Engineer: The binder covers a patch of strands and loops near the N-terminus of a putative pre-16S rRNA nuclease from Gammaproteobacteria.

The target is: MSGTYLGFDYGDQRTGVAVGDDITGQARALTTIATGDWAALDRLLQQWRPAALIVGLPLDEDGNEQRITHAARAFAQDLRARQSAPVHEADERYSSRAADDVLRNARASGQMTRRVRKGDRDSHAAQVILAQWLGGA

The starting antibody Fv is: VH: EVQLVQSGAEVKKPGSSVKVSCKASGGTFSDLVISWVRQAPGQGLEWMGVIVPPLGNTNYAQKFQGRVTITADESTSTAYMELSSLRSEDTAVYYCARHEFDGTWYQYWGQGTLVTVSS VL: NFMLTQPHSVSESPGKTVTISCTRSSGSIGSDKVQWYQQRPGSAPTTVIYEDNKRPSGVPDRFSGSIDSSSNSASLTISGLKTEDEADYYCQSRLGRKGVLVFGGGTKLTVL

A model of the two together, with the target as the first chain:
């Protein structure tokens, strides 16, 4: 069992990426890549050699699937075809609220003094998805 | 065979800081998980925190949160534990221990570093 | 968060068998692997049992570990007790994947 994991917050234009470990159960926002940029994704896979990949499923508040949910599942299947580590799909409904809290805390503490950019929420959502998966919440 | 060699004993005044080193030899440092555990005279083992190379992620026991910093330098195969705002209750032997990436058990322990905090 | 409770001391005669308990206060003992450490006076701890019941190379087979879900405890058993087994013994577990490690309070084993 390796201790490194990648988490993904899939979107139509950008995909948020996080990295974490199963020793501390912590994840951190890593980057945001353009959706469909497989060269960038392959570089991340080579760099981190994850033991598993976690893809968030963007369900609505009632748990219903949307067009973007189907696209996220297709992304997970593309990952399965591209490498050998397991790919898990995770419910995102609770991670978006937590991601907003992480960004608010980072600004309030001075840890993020720059303006929140469009991609910051995506990578922080990926962080919450991955941390919840590692903690079993 | 991995060996962990810690820095020597230190005597500190209350309010100061101490930084204990733990040099690993043998094995691959980036595969190690390094924990710090202390033991006050006549007392049991008390976990302080952990660092996970290569991510550099740390987790600290709540009792030490805000006073302890654990770092690692892969180029020298050395982990460090710094404890600030020292008090007499921090007098203890400080151990580093390494364990397998997939577990929480300590496979190898350093020899211990006595830190004495006195006026 | 949880505590691991051990008896403060145990004693037994050479050749006999002793069992040291380690009781988890909340959550299941079976949720996380348990380790056992031996510490002789003036020395660093050494591992005698890991992952509930496994022995590192060099640890005699008279040391064994077990889990009892009904009492929510782990046990270290030392058979054929020798005077060299006189030491402090600590159990250790963790709180899931939150990176929090928990030690029991320790048990002084006296061999009389």
């Amino acid at each position: 069992m390796s201790g490194t994991y990648l988490g993904f917050d899939y979107g139509d234009q950008r995909t948020g990426v996080a990295v974490g470990d199963d020793i501390t159960g912590q994840a951190r926002a890593l980057t945001t890549i353009a959706t469909g940029d497989w060269a960038a994704l392959d570089r991340l896979l080579q760099q981190w050699r994850p033991a598993a990949l976690i893809v968030g499923l963007p369900l609505d508040e009632d748990g219903n699937e949307q067009r973007i949910t189907h696209a996220a599942r297709a992304f997970a299947q593309d990952l399965r075809a591209r490498q050998s580590a397991p790919v898990h799909e995770a419910d995102e409904r609770y991670s978006s609220r937590a991601a907003d809290d992480v960004l608010r805390n980072a600004r309030a503490s001075g840890q993020m003094t720059r303006r929140v950019r469009k991609g910051d929420r995506d990578s922080h959502a990926a962080q919450v998805i991955l941390a919840q998966w590692l903690g079993g919440a | 065979e991995v060996q962990l060699v810690q820095s020597g004993a230190e005597v500190k005044k209350p309010g100061s800081s101490v930084k204990v080193s733990c040099k690993a030899s043998g094995g691959t440092f980036s595969d190690l998980v390094i924990s710090w555990v202390r033991q006050a005279p006549g007392q049991g083992l008390e976990w302080m925190g952990v660092i996970v190379p290569p991510l550099g992620n740390t987790n600290y026991a709540q009792k030490f949160q805000g006073r302890v910093t654990i770092t690692a330098d892969e180029s020298t195969s050395t982990a460090y534990m710094e404890l600030s705002s020292l008090r007499s209750e921090d007098t203890a032997v400080y151990y580093c221990a390494r364990h397998e990436f997939d577990g929480t058990w300590y496979q190898y322990w350093g020899q211990g570093t006595l830190v004495t905090v006195s006026s | 968060n949880f505590m691991l409770t051990q008896p403060h001391s145990v004693s037994e005669s050479p050749g006999k068998t002793v069992t040291i308990s380690c009781t988890r206060s909340s959550g299941s003992i079976g949720s996380d692997k348990v380790q056992w450490y031996q510490q002789r006076p003036g020395s660093a701890p050494t591992t005698v049992i890991y992952e509930d019941n496994k022995r590192p190379s060099g640890v005699p087979d008279r040391f064994s570990g077990s889990i009892d879900s009904s009492s929510n405890s782990a046990s270290l058993t030392i058979s054929g007790l020798k005077t060299e087994d006189e030491a402090d013994y600590y159990c250790q577990s963790r709180l899931g994947r939150k990176g929090v490690l928990v030690f029991g309070g320790g048990t002084k084993l006296t061999v009389l």

How do they meet?

Analyst: Heavy-chain loops surround the target's Asp21, Ile23 and Thr24, while the light chain reaches Asp22, Gly25 and Leu134. All structures and binding effects here are computed, not measured. H: and L: mark the binder's heavy and light chains, target residues have no prefix, and numbering is sequential along each chain.

Engineer: The first candidate pairs H:Pro53→Ile in CDR-H2 with H:Phe101→Tyr in CDR-H3. What happens?

Analyst: The modelled interaction gets stronger, making this the baseline, the design that further swaps build on and are compared with. The phenylalanine rests against Gly3 and Ile23. Tyrosine keeps Ile23, adds Asp21, and hydrogen-bonds to Thr4 and the Gly3 backbone. Its hydroxyl plausibly helps, and H:53 has no steady contact either way, but the swaps aren't separated.

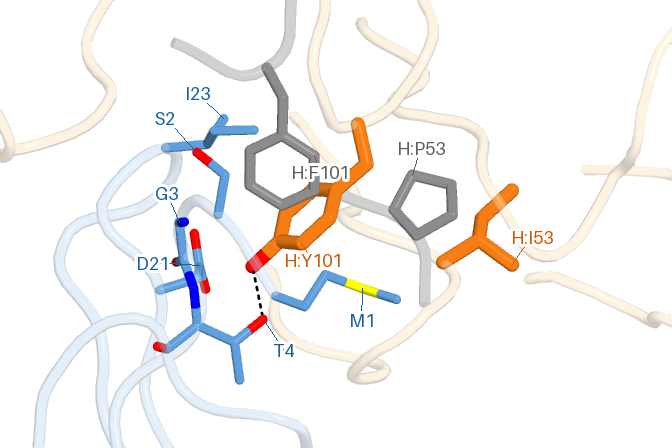
H:Phe101→Tyr and H:Pro53→Ile are shown with old side chains gray, new ones orange, and target residues including Gly3, Thr4 and Ile23 blue. Dashes in these pictures mark polar contacts in a single prediction; only those that persist from model to model count as bonds in the text.

Engineer: What about H:Asn59→Arg in CDR-H2 with L:Arg97→Ile in CDR-L3?

Analyst: The modelled interaction becomes far weaker. In the baseline, H:Asn59 hydrogen-bonds to the Thr24 backbone, and L:Arg97 contacts Asp22, Gly25 and Ala137. The candidate can't be placed reliably, so its contacts offer no explanation.

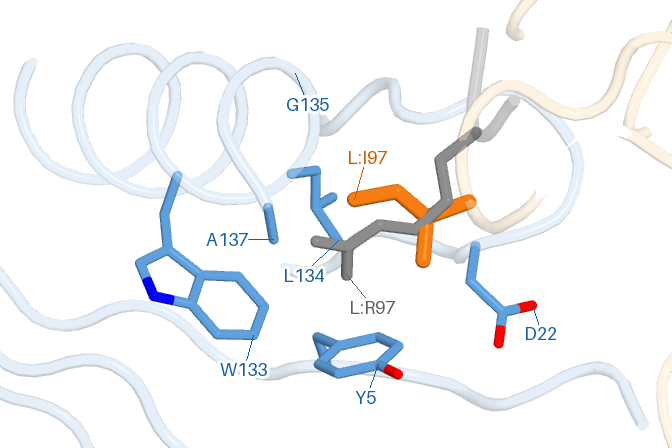
L:Arg97→Ile appears with target residues including Asp22, Leu134 and Ala137.

Engineer: And H:Leu55→Gln with H:Asn57→Tyr, both in CDR-H2?

Analyst: That gives a much weaker modelled interaction. H:Leu55 lies against Val19, Gly20, Asp21 and Trp48, while H:Asn57 hydrogen-bonds to Asp21. Polar glutamine may suit that partly greasy patch poorly, though the new binding geometry is uncertain.

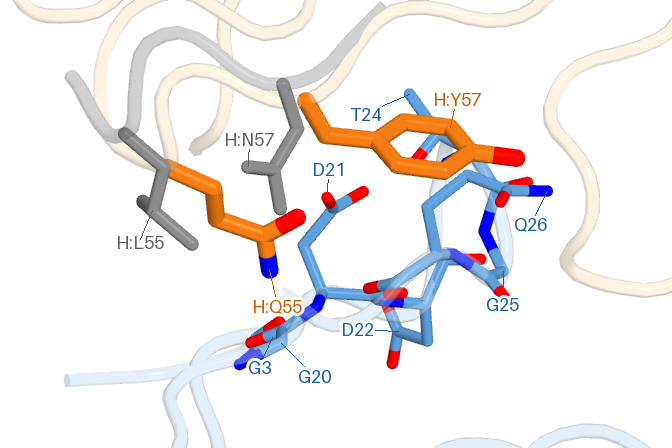
H:Leu55→Gln and H:Asn57→Tyr are laid onto the baseline's pose, with Gly20, Asp21 and Thr24.

Engineer: Suppose those swaps are H:Leu55→Asn and H:Asn57→Gln.

Analyst: Again the modelled interaction weakens sharply, and no dependable pose emerges. Both candidates replace the leucine with an amide, but both also remove the asparagine bonded to Asp21, so either position could be responsible.

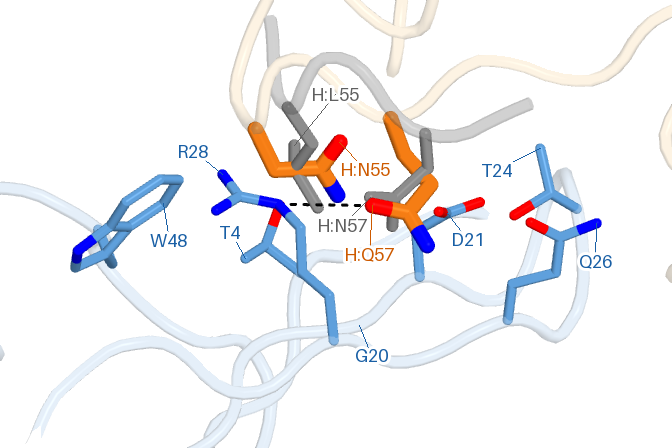
H:Leu55→Asn and H:Asn57→Gln are drawn with Asp21, Thr24 and Trp48.

Engineer: How does H:Leu55→Ile fare with H:His99→Leu in CDR-H3?

Analyst: The modelled interaction is about unchanged, so the baseline stays. H:Ile55 trades the leucine's contacts for Thr4, and H:Tyr101 loses its hydrogen bonds. Meanwhile H:Leu99 settles against Ile23, which histidine only grazes, H:Pro54 meets Met1, and the H:Thr58 backbone bonds to Gln26. Gains and losses may cancel.

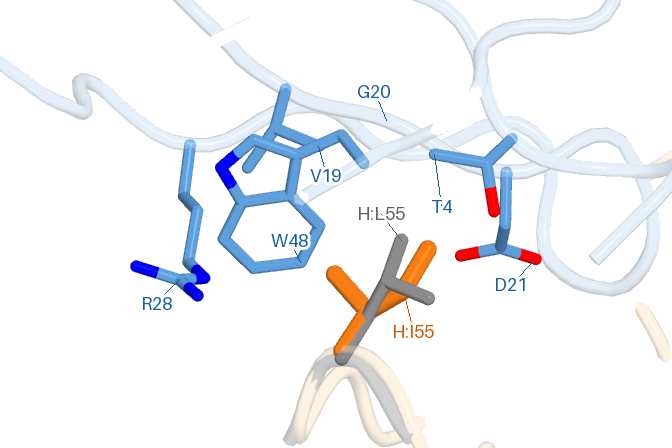
H:Leu55→Ile is shown with Thr4, Val19 and Trp48.

Engineer: What does H:Asn57→Leu do alone?

Analyst: It strengthens the modelled interaction and joins the baseline. Leucine gives up the Asp21 hydrogen bond, keeps Thr24, and spreads across Gly20, Gln26, Ala27 and Arg28. Broader packing along this strand apparently outweighs the polar bond. Elsewhere, L:Arg94 gains a salt bridge to Asp22.

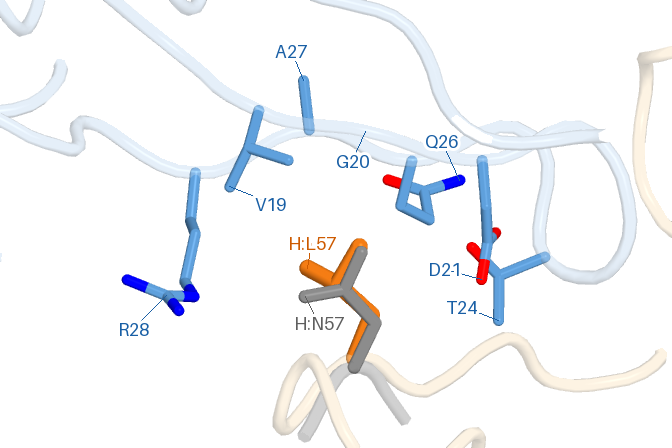
H:Asn57→Leu appears with Asp21, Thr24, Gln26, Ala27 and Arg28.

Engineer: And L:Arg94→Tyr in CDR-L3?

Analyst: The modelled interaction holds roughly level, and the baseline keeps arginine. Tyrosine loses the salt bridge and hydrogen bond to Asp22 and finds no steady partner. A new backbone bond between L:Arg97 and Asp22 may compensate, or the salt bridge may contribute little.

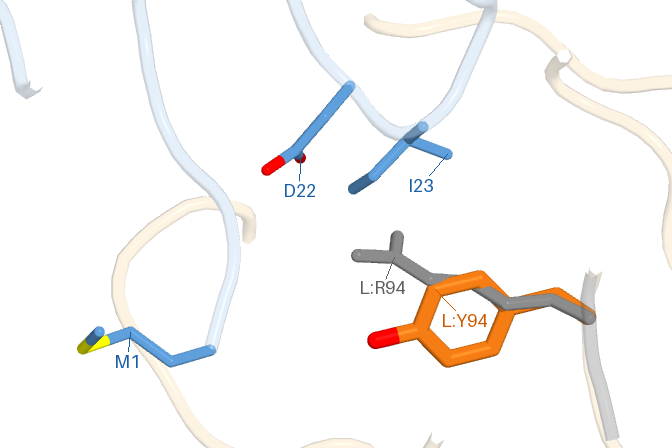
L:Arg94→Tyr is drawn with Met1, Asp22 and Ile23.

Engineer: What comes of H:His99→Arg with L:Leu101→Gln in CDR-L3?

Analyst: A stronger modelled interaction, so both swaps carry forward. Where histidine only brushes Ile23, the longer arginine hydrogen-bonds to Ser2. L:Gln101 lightly touches Ile23, whereas the leucine has no steady contact. H:Val50 also meets Ile23, and the H:Tyr101 backbone bonds to Ser2. This comparison can't divide the credit.

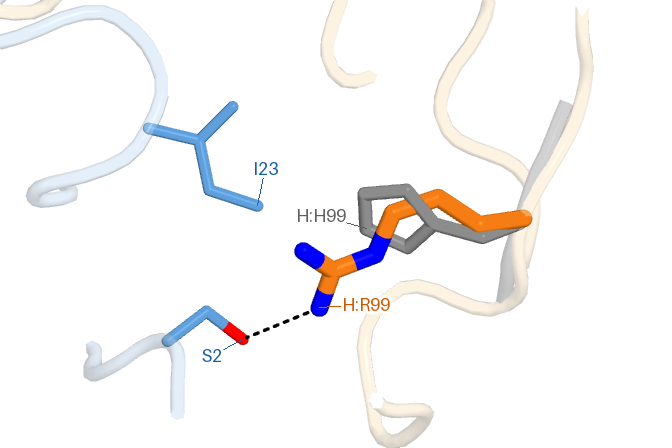
H:His99→Arg is shown with Ser2 and Ile23.

Engineer: How about H:Thr58→Ile in CDR-H2 with H:Arg99→His?

Analyst: The modelled interaction gets weaker. Either residue at H:58 only skims Thr24 and Gln26. Histidine drops the Ser2 bond, and L:Arg94 loses its bond to the Asp22 backbone. That fits a useful role for H:Arg99, although the isoleucine could also cost something.

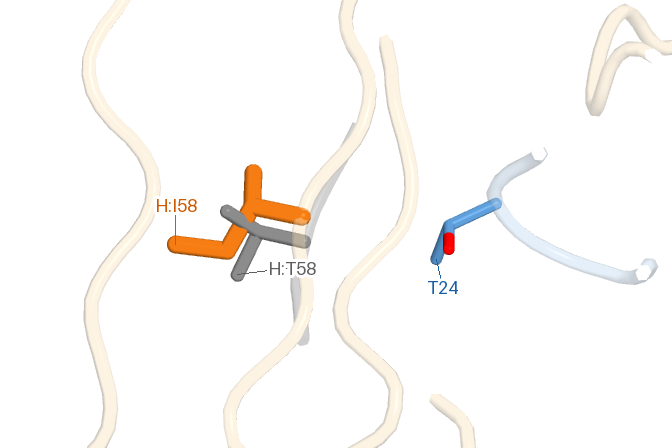
H:Thr58→Ile appears with Thr24.

Engineer: What if H:Leu57→Asn accompanies H:Tyr101→Phe?

Analyst: Then the modelled interaction is far weaker. Asparagine bonds to Asp21 and the Gln26 backbone but lets go of Ala27 and Arg28. Phenylalanine still sits against Asp21 and Ile23, yet has no hydroxyl for Thr4. Both losses probably matter.

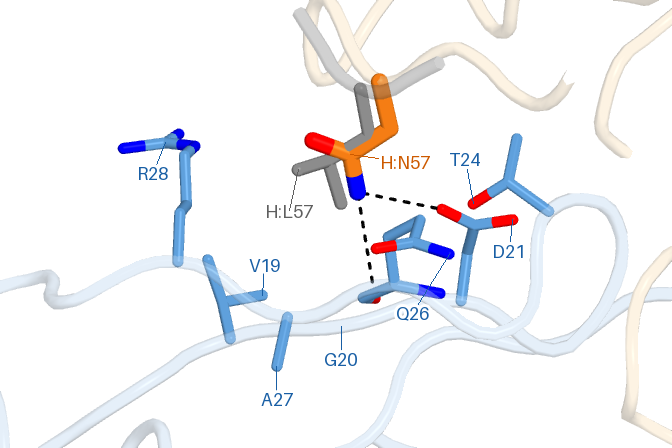
H:Leu57→Asn is drawn with Asp21, Gln26, Ala27 and Arg28.

Engineer: And L:Gln101→Met by itself?

Analyst: It weakens the modelled interaction. Glutamine's faint touch on Ile23 disappears, and H:Val50 loses Ile23 while H:Arg99 gains it. Glutamine may help arrange its neighbours, since so slight a contact hardly explains the result.

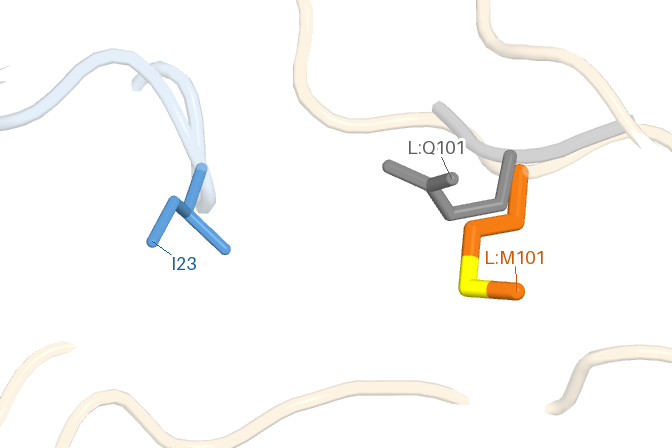
L:Gln101→Met is shown with Ile23.

Engineer: Where does H:Arg99→Trp with H:Tyr101→Ser land?

Analyst: The modelled interaction comes out much weaker. Tryptophan loses the Ser2 bond and makes no lasting contact. Serine just reaches Ser2, abandoning tyrosine's hold on Thr4, Asp21 and Ile23. It has a hydroxyl too, but presumably lacks the ring's reach and packing surface.

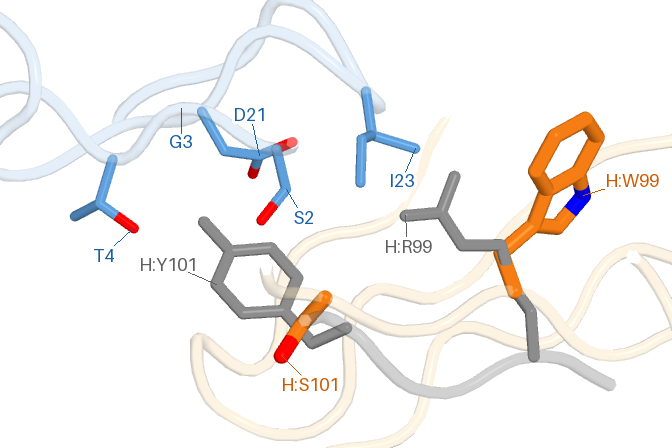
H:Tyr101→Ser and H:Arg99→Trp appear with Ser2, Thr4, Asp21 and Ile23.

Engineer: What about H:Leu57→Asn with L:Asp32→Asn in CDR-L1?

Analyst: This candidate's modelled interaction is weaker. H:Asn57 again exchanges Ala27 and Arg28 for hydrogen bonds, and H:Tyr101 loses its backbone bond to Ser2. Neither residue at L:32 steadily touches the target, which points toward H:57 without isolating it.

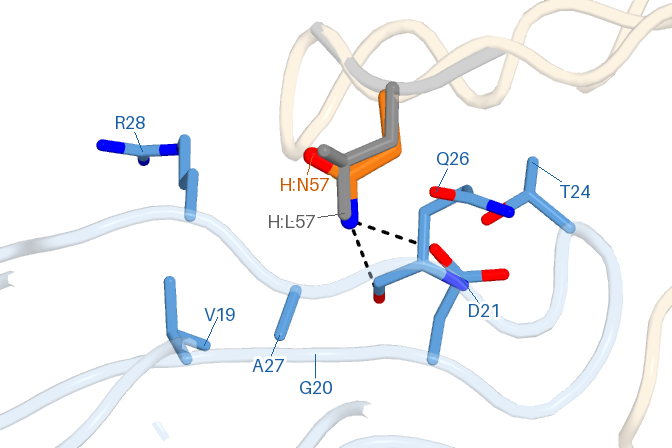
H:Leu57→Asn is shown with Thr24, Gln26, Ala27 and Arg28.

Engineer: And H:Leu57→Asn with H:Arg99→Lys?

Analyst: The modelled interaction weakens here too. Asparagine makes the same exchange, while lysine grazes Ile23 and misses Ser2. Positive charge alone seems insufficient to reproduce arginine's hydrogen bond.

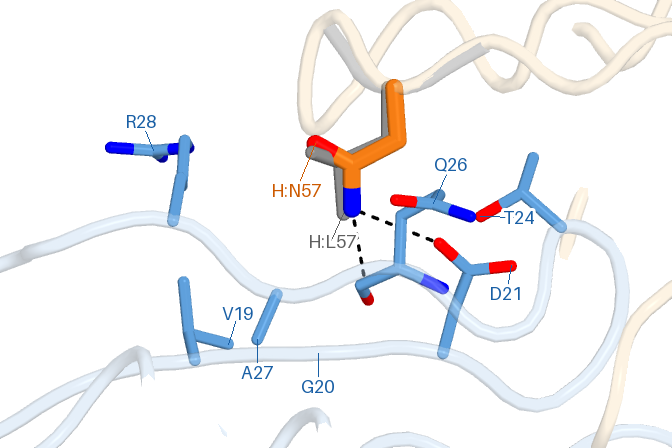
H:Leu57→Asn appears with Asp21, Ala27 and Arg28.

Engineer: How do H:Leu55→Phe and H:Leu57→Asn combine?

Analyst: They weaken the modelled interaction greatly. Phenylalanine keeps Asp21 and Trp48 and adds Thr4 and Val19, but the backbone bond from H:55 to Arg28 goes, as does the H:57 packing against Ala27 and Arg28. The bulkier ring may shift the loop, so touching more residues needn't help.

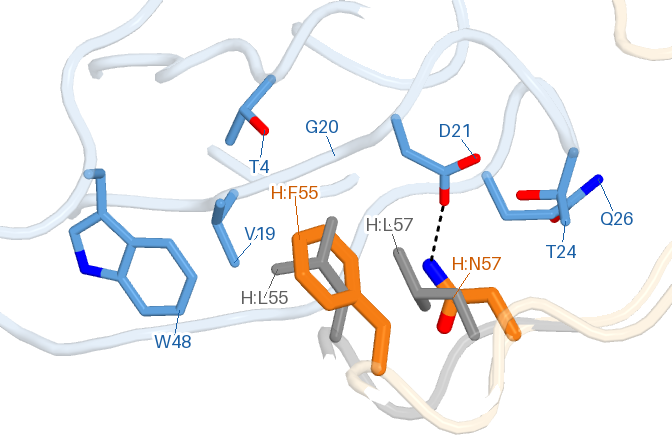
H:Leu55→Phe and H:Leu57→Asn are drawn with Thr4, Val19, Asp21 and Trp48.

Engineer: What happens with H:Leu57→His and H:Asn59→His?

Analyst: The modelled interaction gets far weaker. H:His57 bonds to Asp21 but loses Arg28. H:His59 stays against Thr24 without asparagine's hydrogen bonds to Gln26 and the Thr24 backbone. The bonds from H:Leu55 to Arg28 and H:Arg99 to Ser2 also vanish, suggesting that the rings together unsettle the fit.

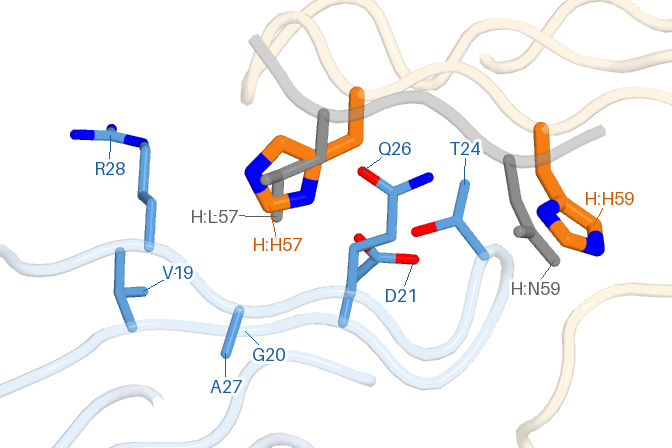
H:Leu57→His and H:Asn59→His are shown with Asp21, Thr24, Gln26 and Arg28.

Engineer: Which candidate ranks highest overall?

Analyst: The one carrying H:Pro53→Ile, H:Asn57→Leu, H:His99→Arg, H:Phe101→Tyr and L:Leu101→Gln. Its modelled interaction is far stronger than the starting design's, and its interface is predicted with confidence.

Its sequence is: VH: EVQLVQSGAEVKKPGSSVKVSCKASGGTFSDLVISWVRQAPGQGLEWMGVIVIPLGLTNYAQKFQGRVTITADESTSTAYMELSSLRSEDTAVYYCARREYDGTWYQYWGQGTLVTVSS VL: NFMLTQPHSVSESPGKTVTISCTRSSGSIGSDKVQWYQQRPGSAPTTVIYEDNKRPSGVPDRFSGSIDSSSNSASLTISGLKTEDEADYYCQSRLGRKGVQVFGGGTKLTVL

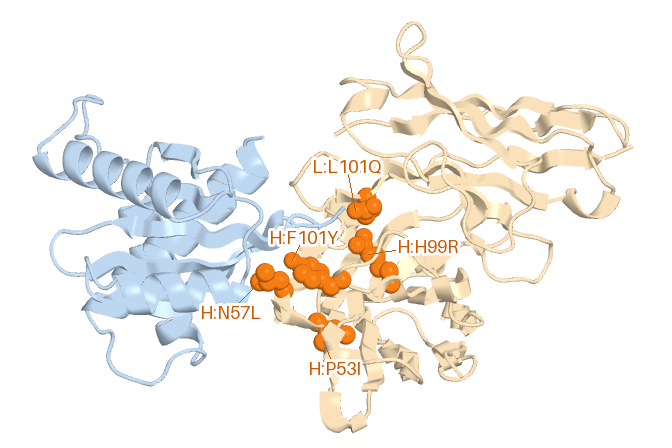
The whole complex shows the target in pale blue and the binder in pale orange, with side chains that differ from the start as orange spheres.

Engineer: So what does this target want from a binder?

Analyst: The predictions favor aliphatic packing edged with hydrogen bonds. H:Val33, H:Val50 and H:Val52 surround Ile23, H:Leu55 meets Asp21 and Trp48, and H:Leu57 covers Thr24 and Gln26 through Arg28. For polar partners, they favor H:Tyr101 at Thr4, H:Arg99 at Ser2, and H:Asn59 at Thr24 and Gln26. The light chain covers Asp22 and the C-terminal helix, though its salt bridge looks dispensable.

Single swaps support H:Leu57 over asparagine and L:Gln101 over methionine, while the other tested preferences rest on paired swaps. With that caution, the predictions favor avoiding amides or an aromatic ring at H:55, polar residues at H:57, larger side chains at H:59, and replacements at H:99 or H:101 that give up the bonds to Ser2 and Thr4.